# Editing an antibody Fv against a winged helix protein

Target, a winged helix DNA-binding domain-containing protein from Actinomycetes (possibly one domain of it): MVEVRGWTSPDAWILASITTSRRGSTLSRVIGTADAFNHGIPSRDQLASSFGALIDAGLVDVTDGRFRLTRNGKRIRKTWRGGAFEWGQVLPRLEPIPRSSREYPLTSEEWQRAYDEYYPPERRSR

Starting Fv, with VH and VL each numbered sequentially: VH: QVQLVQSGAEVKKPGSSVKVSCKASGGGFSKYAIGWVRQAPGQGLEWMGVIILIFEIIDYPQRFQGRVTITADESTATAYMELRSLRSDDTAVYYCAREEEGPYYSSRFGYWGQGTLVTVSS VL: DIQMTQSPSSLSASVGDRVTITCRASDMINNYLNWYQHKPGEAPKLLIYSASNLQTGVPSRFSGSGSGTDFTLTINNLQPEDFATYYCQQGLTLVFSFGGGTKVEIK

In silico complex, binder last:
């Protein structure tokens, strides 16, 4: 058994920040949802690490710039109907699944564009 | 300018339901959290739930799970709160509120509706 | 859900007084703590956000301090318009919660 570091709370946070809808989430929507759940902006490095491991585990697919939960990803992320979602509950569900160290190829420029899209002029304070 | 305008006062019987509306102005409706708060006579403020359309987030305190449904219609910029199986202790003023603009998602509510009195009596 | 405990539940004070209201969270909420003022017949008004930041248009006689689980709202030089009920609210989780309130009454 390789114990490379196993899954972490940031991994659970990133998985939970992907919509369950079939449309998937743009990177900007993942960033915004992550901020809403945990009051923080995931770094480029964190996103690259978490997405890489989640894709290798068969929990996330990426097409046309959108991150989508697979069937297994939805089972791990599962949400309470009509109520609260606590993203911290995702971590125990990840633990039985092997975690790779593969990184998703995410450039600083791609990250910056997604961040700038999340933070549009209408969200600025005066 | 941001304004939240709520539907008018209602008188309801126990066992029925009520749906309060909250029409928002000022643009960006889907991008901001809309929350619902109530205050019963002689009691404090009580959160009932929140919706953020762009992130597909709807969330409720445990005590309201199963009784409250919060929805929104982006085309009319209107949020709704429905409370079912009404009891006399649901008599309260119900407020909607919208989060402040900011550099990041804010968890603070600076814009408030005028309040809607819901009276539940036999 | 995170519980917020305010004290005192009420207090009596005179114009010009300094009043202090405390709020304690059941779990660590860092600085995600807001303060509201609520007067009968009006909607609540945001005073302080992120524990210590003064909302635009709020007089500087209001101040907030604290972090983690213990927070304080201070009103210096109490004015007639400050007699109201004050609520803390945690903003860490999307299941927000209010303290029980502190009613500030004229002595």

None of these binders has been made or tested, so every structure and binding effect is a prediction.

## CDR-H3 and the surrounding loops

VH Y105 packs against target D35, A36 and H39, and its backbone hydrogen-bonds to D35. What does Y105→T do?

Result: Computed binding holds about level, and the parent (the best design so far) is kept. Threonine only grazes D35 and H39, while VH Y104 moves from target I41 to Y118. That rearrangement may offset the missing ring.

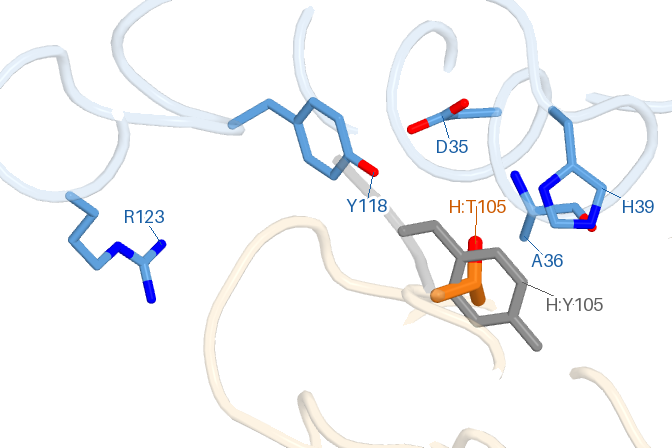
VH Y105→T near target D35, A36 and H39, with the old side chain gray, the new one orange and target residues blue. These views use one predicted model apiece and draw its polar contacts as dashes; a bond that most other predictions lack is treated as absent in the text.

VH F55, in CDR-H2, rests on target G32, T33 and Y118, while Y105 covers D35, A36 and H39. How does VH F55→V + Y105→W fare?

Result: The variant scores below the parent and has no reliable pose. Valine may cover too little surface or tryptophan may crowd its site; the pair cannot tell us which.

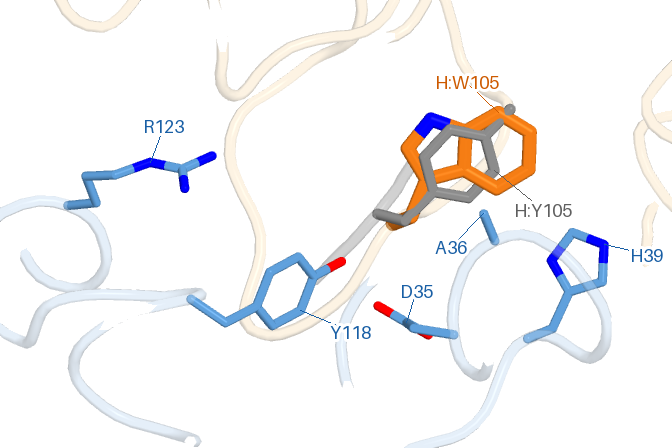
VH Y105→W near target D35, A36, H39 and Y118.

Neither VH S106 nor VL F96 keeps a steady hold on the target. What follows from VH S106→D + VL F96→G?

Result: Computed binding goes down, and the placement is uncertain. Lost target contacts do not explain this, but the added charge or missing ring might disturb the binder's own loops.

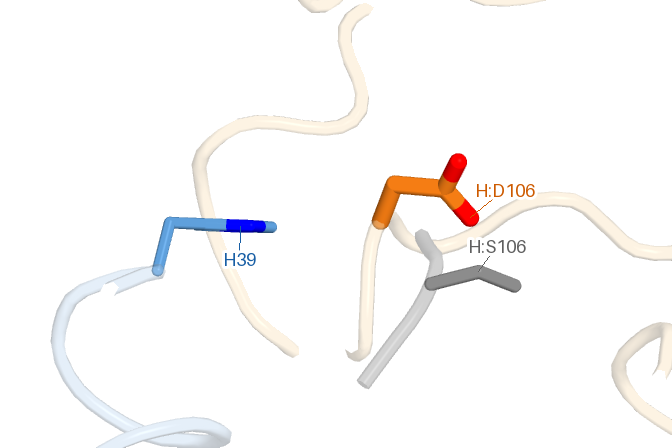
VH S106→D with target H39.

VH S107 brushes target H39, and VL Y32 packs against it. What happens with VH S107→L + VL Y32→T?

Result: The pair is computed to be strongly unfavorable, with no dependable pose. Either extra bulk or the loss of a ring could spoil the fit around H39.

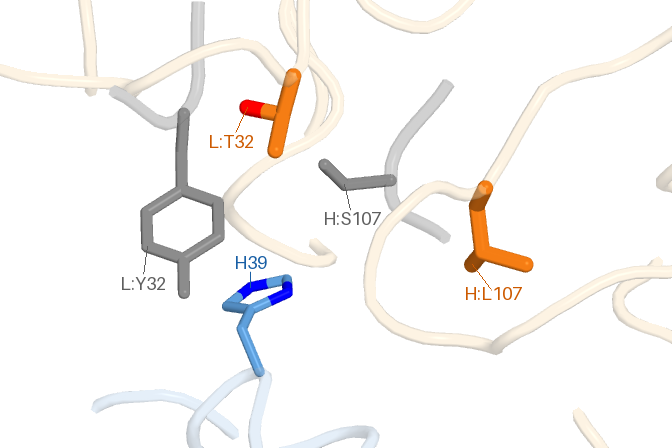
VH S107→L and VL Y32→T around target H39.

VH F55 lies on target G32, T33 and Y118, and the backbone of VL G91 hydrogen-bonds to target H39. How does VH F55→N + VL G91→V compare?

Result: It scores far below the parent, and its position is unresolved. Polar asparagine probably replaces the ring poorly, though branched valine could also strain CDR-L3.

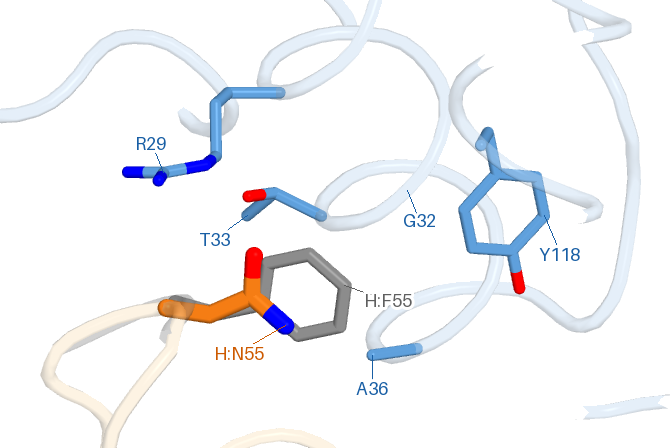
VH F55→N, laid onto the parent's pose, near target R29, G32, T33 and Y118.

VH P103 packs against target Y119. What is the effect of P103→I?

Result: The edit is computed to be about neutral and is not kept. Isoleucine just reaches target R123, VH Y104 leaves target I41, and VH Y105 loses its backbone bond to target D35. These contacts appear dispensable here.

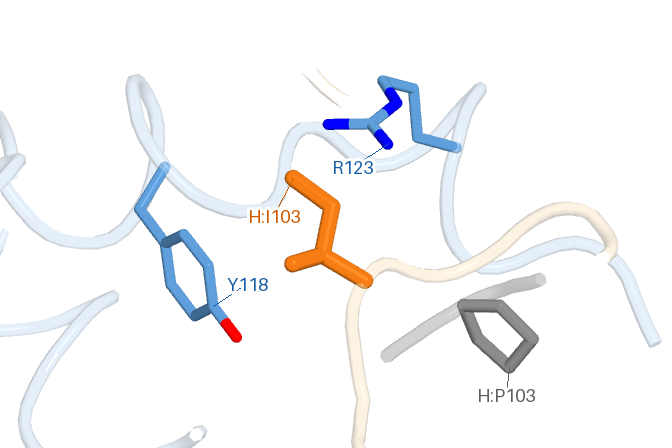
VH P103→I near target Y118 and R123, with the parent laid onto the new pose.

VH Y104 touches target I41, and VL Y32 touches target H39. Where does VH Y104→E + VL Y32→N lead?

Result: Computed binding goes down sharply, and no pose is trustworthy. Both rings are gone, and glutamate may be repelled by nearby target D35, but neither edit is tested alone.

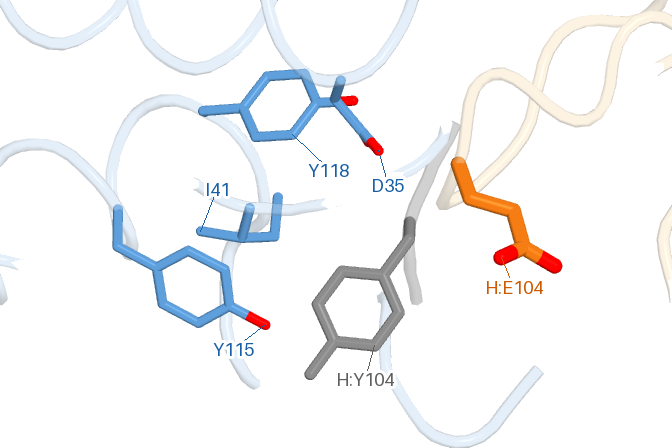
VH Y104→E near target D35, I41 and Y118.

## CDR-H2 and CDR-L3

VH F55 spans target G32, T33 and Y118. What does F55→M do?

Result: This single edit is computed to be highly unfavorable and leaves the pose in doubt. Methionine is also hydrophobic, so shape probably matters: a flat ring can lie against the helix where glycine exposes the backbone.

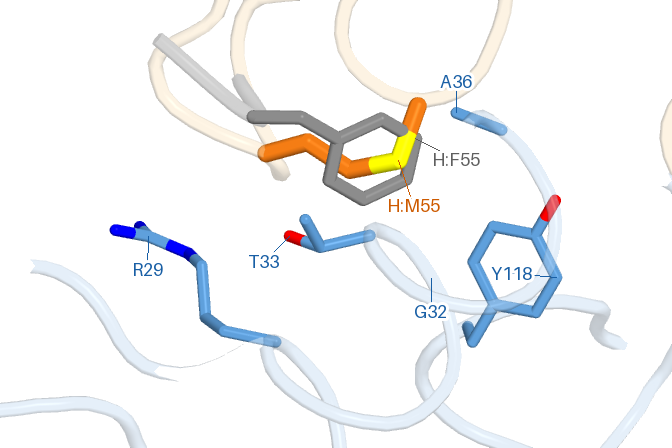
VH F55→M near target R29, G32, T33 and Y118.

Next to VH F55 and its patch of target G32, T33 and Y118, VH E56 hydrogen-bonds to target T19. How does VH F55→Y + E56→D fare?

Result: The variant scores above the parent and replaces it. Tyrosine keeps the ring's contacts and adds target R29. Aspartate keeps the T19 bond and forms a salt bridge with target R23. Either or both could account for the gain.

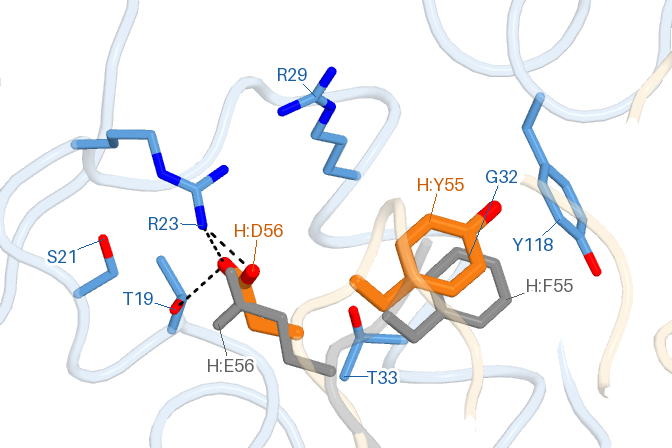
VH F55→Y + E56→D near target T19, R23, R29, G32, T33 and Y118.

VH D59 skims target G83 and A84, while VL G91 bonds to target H39 through its backbone. What comes of VH D59→M + VL G91→Y?

Result: Computed binding goes up, and both edits carry forward. Methionine packs against target F85, and tyrosine adds packing on H39 while keeping the backbone bond. The new packing seems to outweigh the loss of VH Y104's contact with target I41 and VH Y105's backbone bonds to target D35 and Y118.

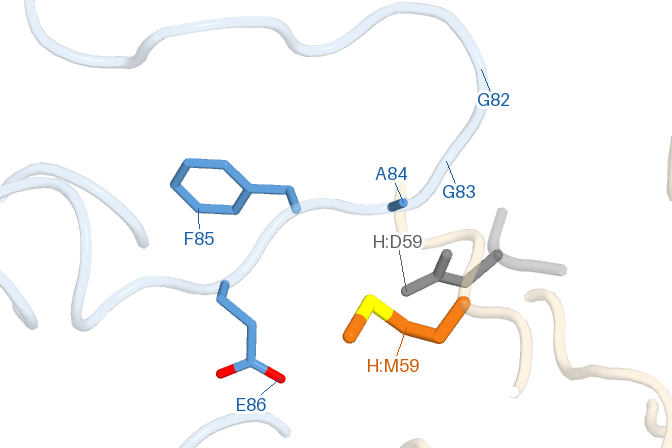
VH D59→M beside target G83, A84 and F85.

VH M59 now rests against target F85. What does M59→V do?

Result: The variant scores level with the parent, so methionine stays. Valine hardly reaches F85, and VH Y105 regains its backbone bond to target Y118. Either that compensates, or the F85 contact contributes little.

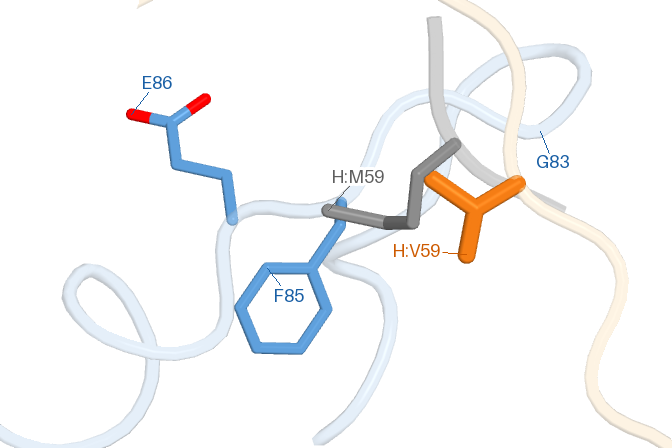
VH M59→V near target G83, F85 and E86.

VH I52 makes only glancing contact with target A36. How does I52→M compare?

Result: Computed binding goes down, although methionine packs against A36. The contacts do not explain this; perhaps branched isoleucine supports CDR-H2 better.

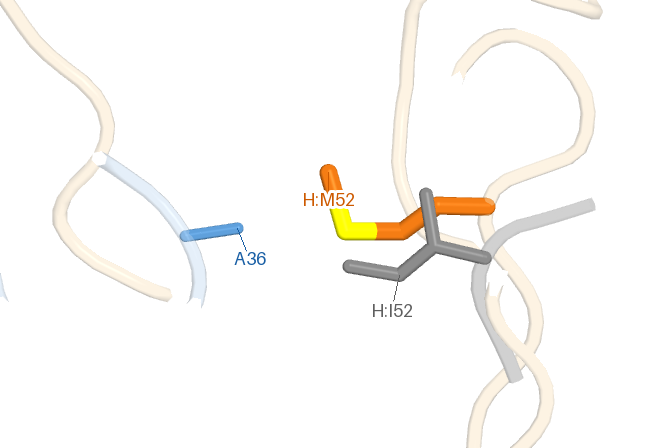
VH I52→M beside target A36.

In the current parent, VH Y55 packs against target R29, G32 and T33. What happens with Y55→T?

Result: The edit is computed to be unfavorable. Threonine still meets G32 and T33 and gains a backbone hydrogen bond to T33, but it loses R29, and VH M59 comes off target F85. The new bond apparently cannot replace a broad aromatic face.

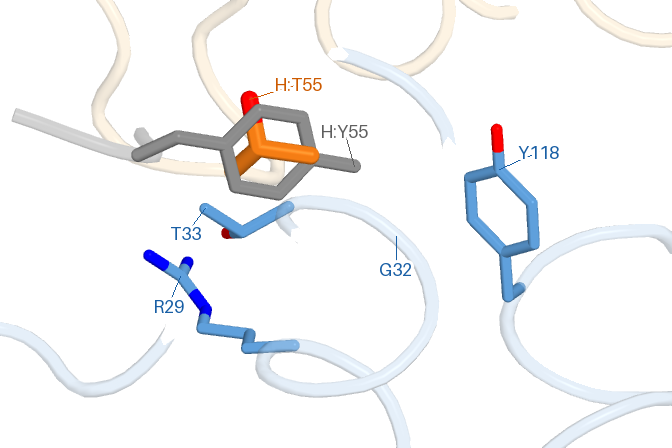
VH Y55→T near target R29, G32, T33 and Y118.

## The helix bearing target D35 and F37

VH Y104 now lies against target Y118. What is the effect of Y104→R?

Result: The variant scores above the parent and takes its place. The pose shifts, and arginine forms a salt bridge with target D35 while packing against target I41, Y118 and Y119. VH Y105 also recovers its backbone bond to Y118. A long side chain with a positive tip likely suits this acidic, aromatic site, consistent with the drop for the variant carrying glutamate here.

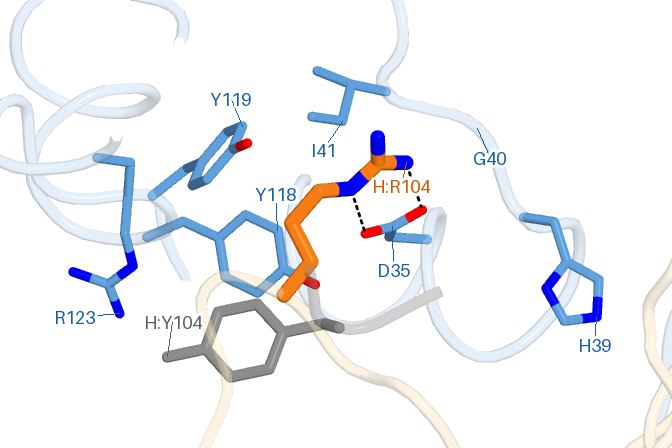
VH Y104→R among target D35, I41, Y118 and Y119.

VH I57 packs against target F37. How does I57→T fare?

Result: Computed binding goes down, and isoleucine stays. Threonine still touches F37, but being smaller and more polar, it probably makes a poorer partner for the ring.

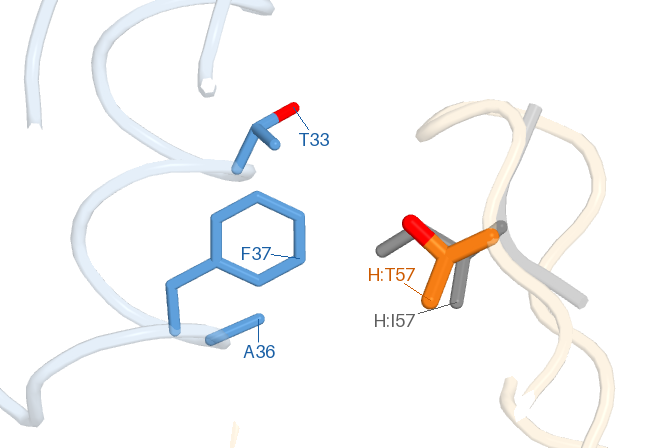
VH I57→T near target T33, A36 and F37.

## The interface as a whole

The best design carries VH F55→Y + E56→D + D59→M + Y104→R and VL G91→Y. It scores far above the start in computed binding, and its interface is predicted with moderate confidence.

Its sequence: VH: QVQLVQSGAEVKKPGSSVKVSCKASGGGFSKYAIGWVRQAPGQGLEWMGVIILIYDIIMYPQRFQGRVTITADESTATAYMELRSLRSDDTAVYYCAREEEGPRYSSRFGYWGQGTLVTVSS VL: DIQMTQSPSSLSASVGDRVTITCRASDMINNYLNWYQHKPGEAPKLLIYSASNLQTGVPSRFSGSGSGTDFTLTINNLQPEDFATYYCQQYLTLVFSFGGGTKVEIK

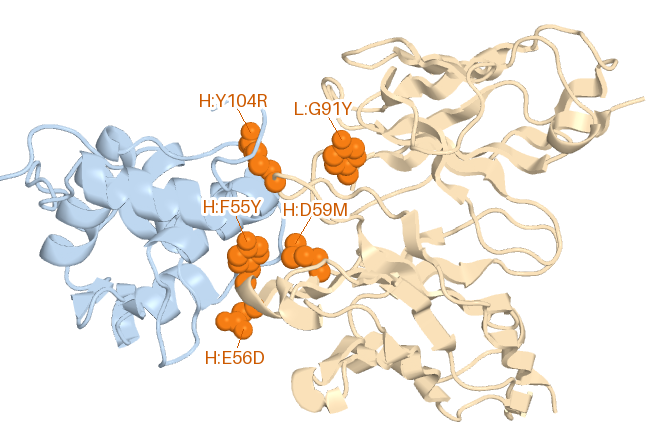
The whole final complex, with the target pale blue, the binder pale orange and the changed side chains as orange spheres.

Along the target helix from R29 to F37, the predictions favor an aromatic ring at VH 55, over R29, G32 and T33, and a long, positive side chain at VH 104, reaching D35, I41, Y118 and Y119. They favor hydrophobic isoleucine at VH 57, which shares target F37 with VL L94.

Target H39 is held by backbone bonds from VL 91 and 92 and by tyrosines at VL 32 and 91, while VH D56 hydrogen-bonds to target T19. These choices were judged only in paired edits or left unedited, so their individual worth is less certain. VH 59, which ends up against target R81, tolerates valine, and in the starting design VH 103 and 105 accept isoleucine and threonine.

The predictions argue against nonaromatic residues at VH 55, threonine at VH 57 and methionine at VH 52. On the weaker evidence of paired edits, they also discourage an acid at VH 104, small polar residues at VL 32, and combining aspartate at VH 106 with glycine at VL 96.